# Substitutions in a minibinder against ribosomal protein L11

A phenylalanine lies on the strands of the eukaryotic 60S ribosomal protein L11, among small polar and charged neighbours. This surface is the target of an 83-residue minibinder with four helices.

Target sequence: MKKVRIEKLVVNICVGESGDKLIRAGKVLEQLTDQKGVHGKARLTVRTFGIRRNEEISVFATVRGQKAREILETALKVKEFELRENNFSDTGCFGFGIEEHIDLGIKYDPQVGIYGMDIFVQLTRPGYNISKRKHKRGTIGRHHKVAKEDAIKWFQDEFDGVVLKQKKE

Starting binder: GEDEEMYEEVRRLFTSPNEARNMREFNRFMRMRALEYDYMYGDEDEDDNERLQRIYDMFQEPDMLREMLRMFLEYRRRNRRHQ

All structures and outcomes are computational predictions: any gain, loss or preservation of binding is computed, not measured. Each mutant is made from, and compared with, the incumbent, the best design so far. Residues belong to the binder unless assigned to the target.

## E19A + Y39W

The E19A + Y39W mutant ranks lower than the starting design. In helix 2, E19 only grazes target N54, whereas Y39 lies against target E7, Q122, T124 and Y128 and hydrogen-bonds to T124. Tryptophan keeps these neighbours but loses that bond and the backbone bonds to target Y128 and K132, plausibly the larger cost.

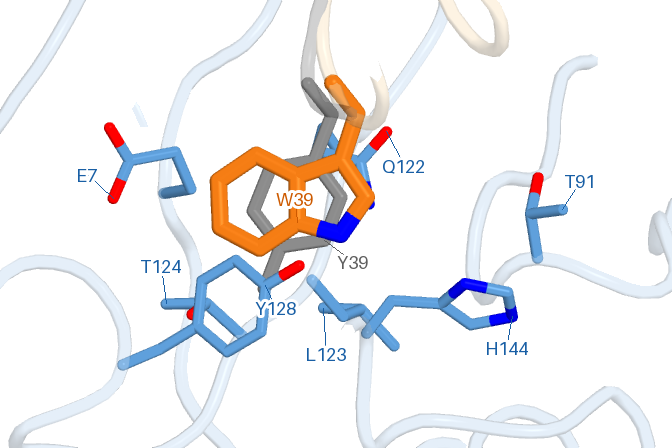
Y39W near target Q122, T124 and Y128, with the old side chain gray, the new one orange and target residues blue. Dashes in these pictures mark polar contacts in a single prediction; the text goes by what most predictions agree on, which may be fewer bonds.

## Y7Q + R28E

Computed binding goes down with Y7Q + R28E. Position 7, in helix 1, shifts from target T48 to F49. In helix 2, glutamate replaces the salt bridge from R28 to target D118 with a like-charge pairing and leaves target F120. Repulsion is the likelier explanation.

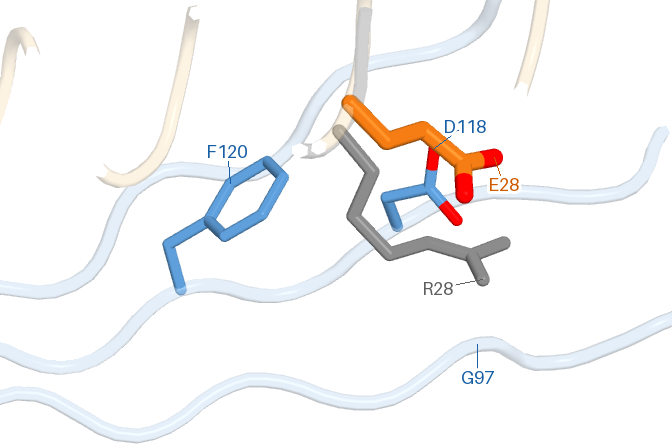
R28E beside target D118 and F120.

## N27R + Y39V

N27R + Y39V is predicted to be harmful. Arginine at 27, in helix 2, gains a salt bridge to target E56 and a bond to the target N54 backbone. Valine, however, reaches neither target E7 nor T124, and Q60 loses its contacts. These losses apparently outweigh the new charge pair.

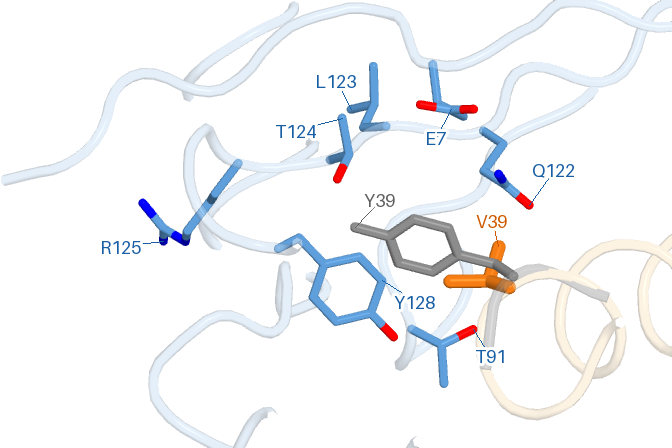
Y39V near target E7, Q122, T124 and Y128.

## D38N + N79S

The calculation disfavors D38N + N79S. Neutralizing D38 in helix 2 removes its salt bridge to target K8, while shortening N79 in helix 4 removes its hydrogen bond to target N86. Either loss could be responsible.

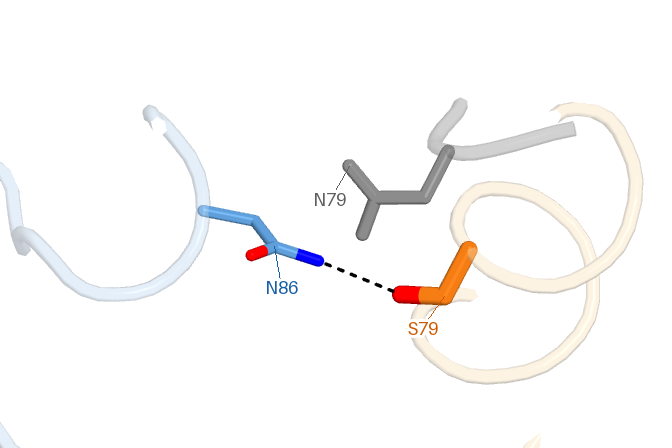
N79S beside target N86.

## R31G + Q53L

R31G + Q53L is predicted to be harmless, and the incumbent stays. Glycine in helix 2 gives up the contact with target N12, the hydrogen bond to target S58 and nearly all contact with target F120. Leucine in helix 3 meets target F60, as glutamine did. The contacts do not explain why losing so much costs so little.

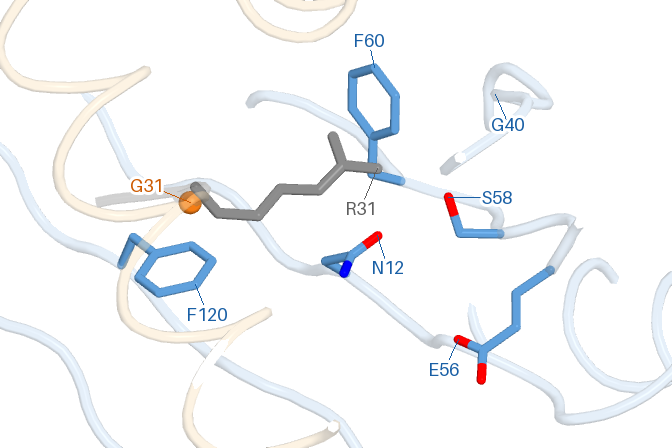
R31G near target N12, S58 and F120.

## M40Q + Y56L

Computed binding holds steady with M40Q + Y56L, which is not adopted. Either residue at 40, in helix 2, merely brushes the target. Leucine in helix 3 abandons the contact of Y56 with target A42 and its hydrogen bond to target E56, suggesting that both are dispensable here.

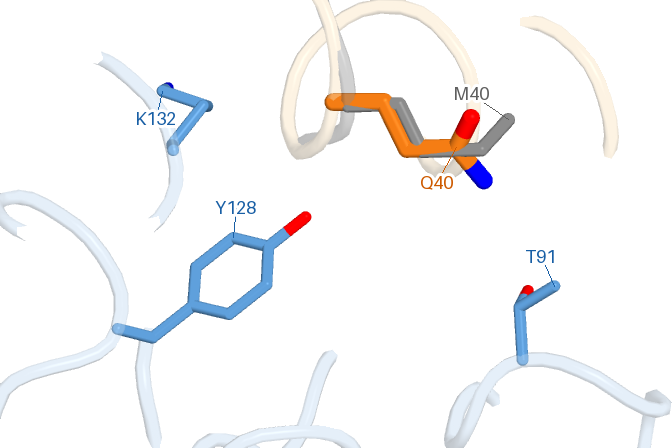
M40Q near target T91, Y128 and K132.

## M32F + D57S

M32F + D57S ranks lower. M32, in helix 2, nestles against target C93, F94 and F120; phenylalanine keeps these and adds target S89. D57, in helix 3, loses only a faint contact with target K41. The contacts give no clear cause, though a rigid ring may fit less well than flexible methionine.

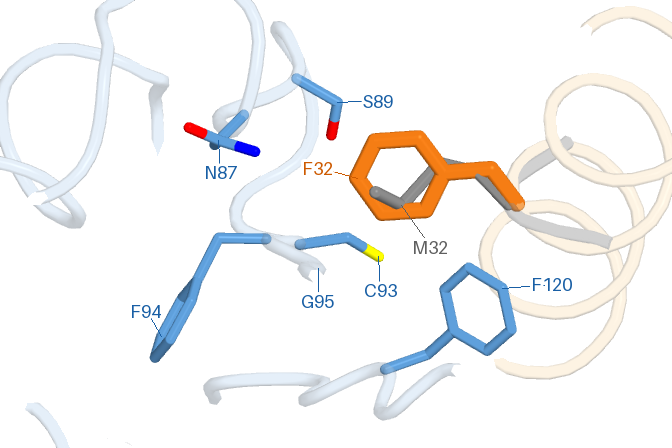
M32F among target S89, C93, F94 and F120.

## L52Y + R81E

Computed binding goes up with L52Y + R81E, which becomes the incumbent. Tyrosine in helix 3 covers target V10 and F60 as leucine did, but with a broader, aromatic face. Glutamate in helix 4 makes no lasting contact, yet removes a positive charge from beside target R84. Better packing, relief of repulsion or both may account for the gain.

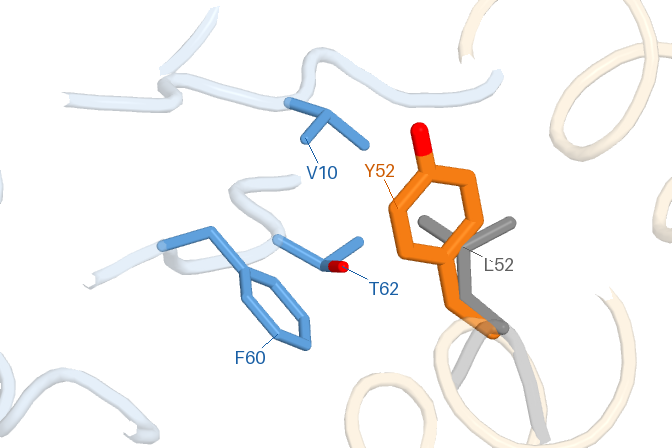
L52Y beside target V10, F60 and T62.

## N27I + N49L

N27I + N49L is predicted to be very harmful. Isoleucine stays against target E56 and adds target L44, but a salt bridge that the incumbent makes from R31 to target E56 disappears. Leucine in helix 3 remains by target V38 and F60 but cannot reproduce the hydrogen bonds of N49 to the side chain and backbone of target T62. Nonpolar contact seems a poor exchange for these interactions.

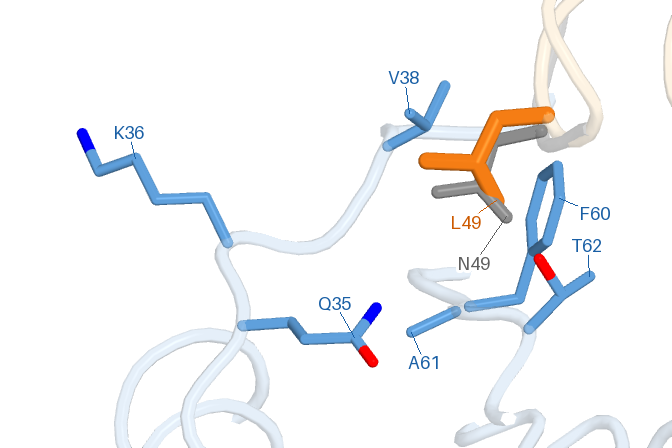
N49L among target V38, F60, A61 and T62.

## L35V + Y75F

The calculation favors L35V + Y75F, and both substitutions are carried forward. Valine in helix 2 keeps target C93 and F120, withdraws from target K8, V121 and Q122, and meets target V10. Phenylalanine in helix 4 settles against target N86, which the incumbent's tyrosine only skims. Either may improve the fit.

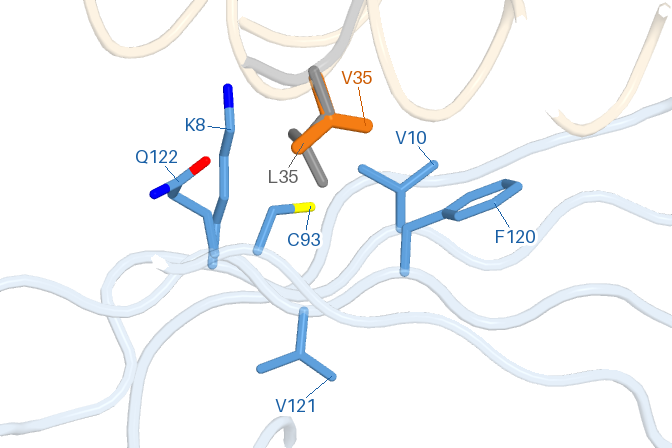
L35V among target K8, V10, C93, F120 and Q122.

## E36N + F75Y

E36N + F75Y ranks far lower, and the mutant cannot be placed reliably on the target. In the incumbent, E36 in helix 2 hydrogen-bonds to target S89 and T91, which a shorter, neutral asparagine might fail to do. Since earlier designs accommodate Y75, suspicion falls mainly on E36N.

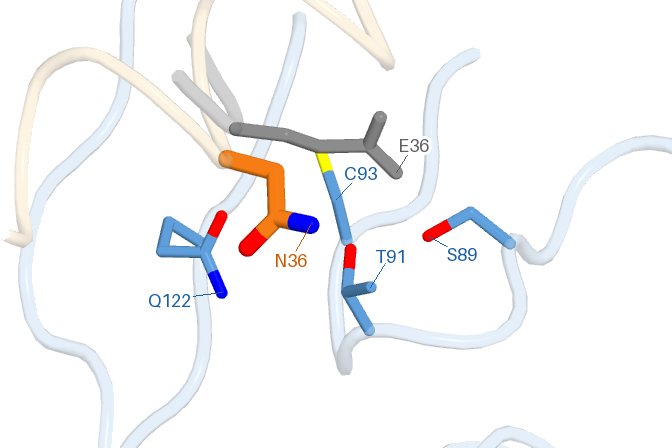
E36N, overlaid on the earlier design's pose, near target S89, T91 and C93.

## M40L + E44P

M40L + E44P leaves computed binding about level, and the incumbent stands. Leucine at 40 remains marginal, and proline, in the loop after helix 2, loses only fleeting contacts with target N129 and K132. Neither original residue appears to contribute much.

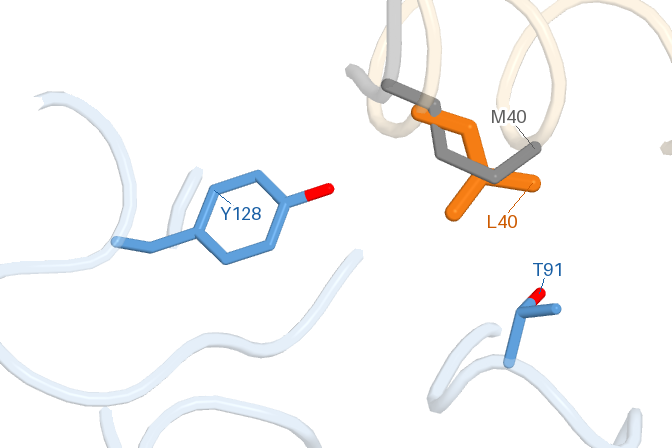
M40L near target T91 and Y128.

## M32Y + Q60M

M32Y + Q60M is disfavored by the calculation. Tyrosine retains target C93, F94 and F120 and adds hydrogen bonds to the target backbone at N87, S89 and C93. Methionine in helix 3 keeps target A42 and L44 but loses the bond from Q60 to the target R43 backbone. That loss, or again a ring at 32, may be the cost.

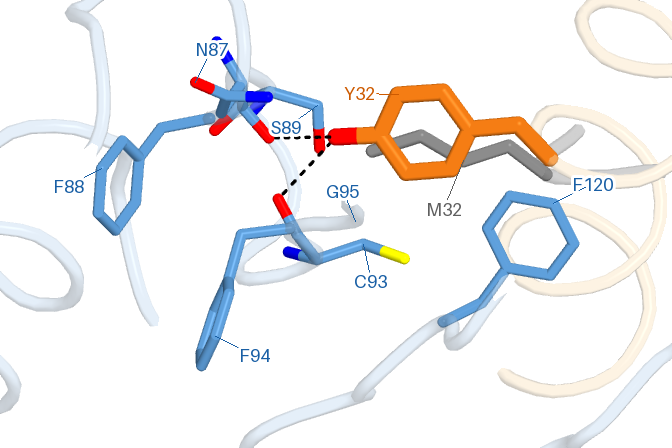
M32Y among target N87, S89, C93, F94 and F120.

## V10A + N79Y

V10A + N79Y ranks level with the incumbent and is not kept. Alanine in helix 1 loses touch with target F49. Tyrosine at 79 stays against target N86 and gains hydrogen bonds to target K148 and Q166. The effects may cancel, or both may be small.

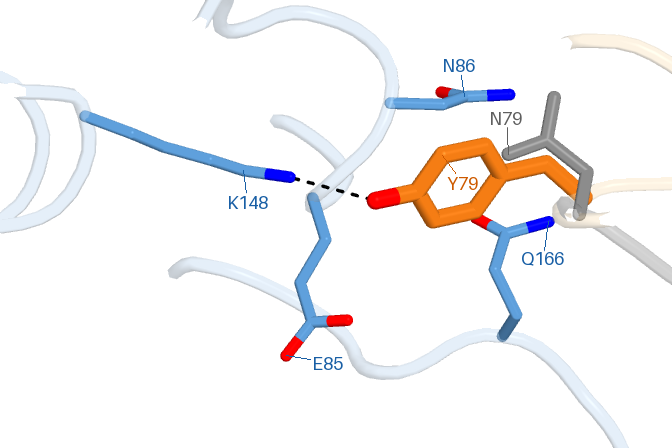
N79Y near target N86, K148 and Q166.

## R31L + V35L

Computed binding falls sharply with R31L + V35L. Leucine at 31 still touches target N12 and F120 but forfeits the salt bridge to target E56 and the bond to target S58. Leucine at 35 regains its former neighbours, perhaps undoing an earlier gain. The tolerance of R31G cautions against blaming position 31 alone, although that mutant comes from a design without the salt bridge.

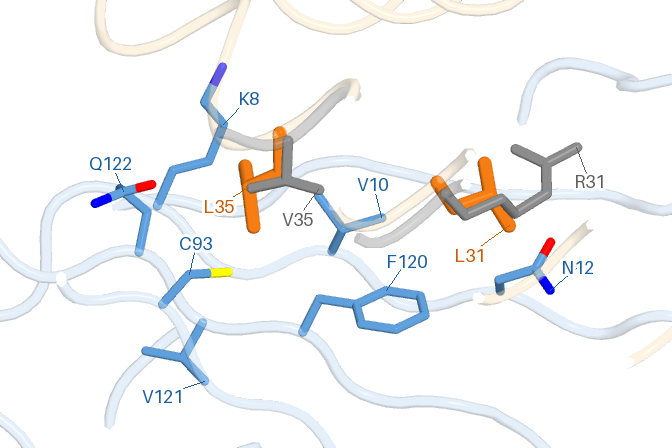
R31L + V35L near target V10, N12, C93 and F120.

## R31Q + E44W

The calculation strongly disfavors R31Q + E44W. Glutamine hydrogen-bonds to target N12 but likewise loses target E56 and S58. Tryptophan brings the loop against target E7, Y128, N129 and K132. The recurring loss suggests that R31 matters in this incumbent, though the bulky tryptophan may also be costly.

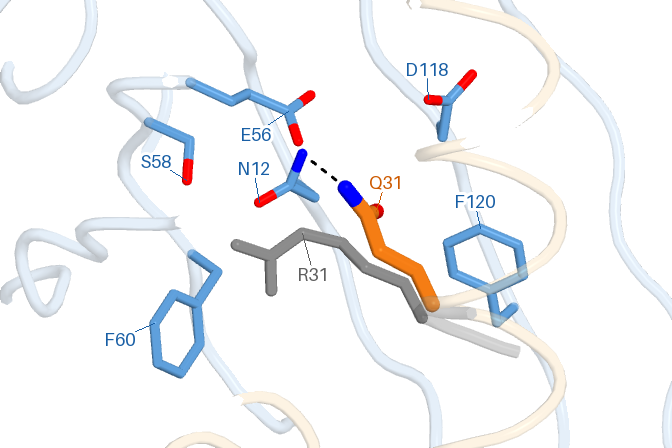
R31Q near target N12, E56, S58 and F120.

## R28M + M32I

R28M + M32I ranks much lower. Methionine at 28 stays against target D118 and F120 without the salt bridge, and a new bridge from R24 to target D118 does not rescue the mutant. Branched isoleucine at 32 loses target S89 and F94. Both changes plausibly weaken the grip around target F120.

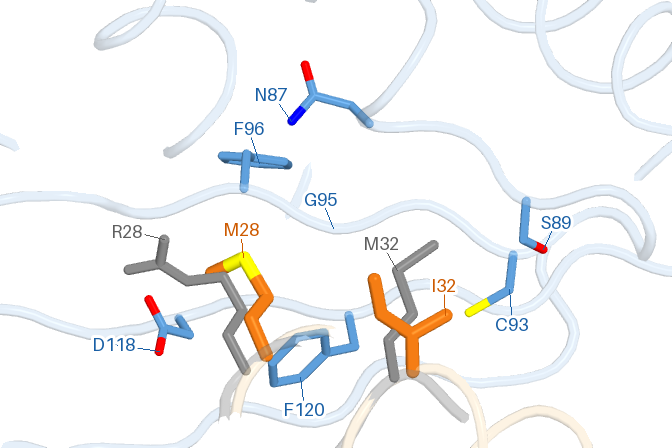
R28M + M32I near target S89, C93, D118 and F120.

## What the target asks of a binder

The best design carries L35V + L52Y + Y75F + R81E, ranks above the start and has a confidently predicted interface.

Final binder: GEDEEMYEEVRRLFTSPNEARNMREFNRFMRMRAVEYDYMYGDEDEDDNERYQRIYDMFQEPDMLREMLRMFLEFRRRNREHQ

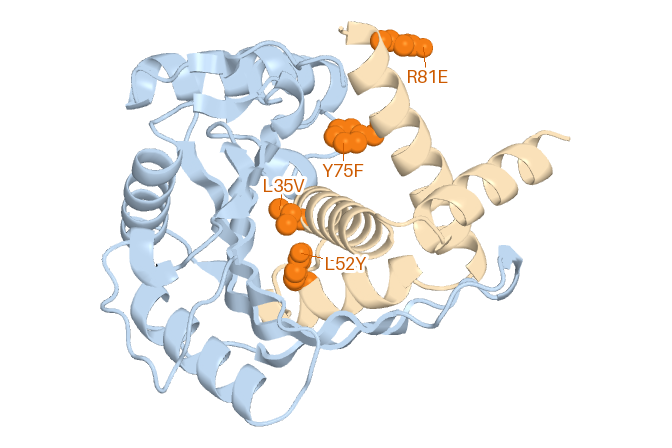
The final complex, with the target pale blue, the binder pale orange and side chains that differ from the start as orange spheres.

Because substitutions come in pairs, preferences at single positions are inferences. The predictions favor a helix 2 that surrounds target F120 with arginine at 28, flexible methionine at 32 and compact valine at 35. R28 also pairs with target D118, and R31, in the improved designs, with target E56. Polar anchors complete this helix: E36 for target S89 and T91, D38 for target K8, and the Y39 hydroxyl for target T124.

In helix 3, the calculation favors tyrosine at 52 over target V10 and F60, with the amides of N49 and Q60 bonding to target T62 and R43. In helix 4, it favors phenylalanine at 75 against target N86 and no positive charge at 81. Positions 40 and 56 appear more tolerant.

The predictions argue against an acid facing target D118, rings or branching at 32, and exchanging the polar anchors for nonpolar side chains. Extra contacts alone do not reliably raise computed binding.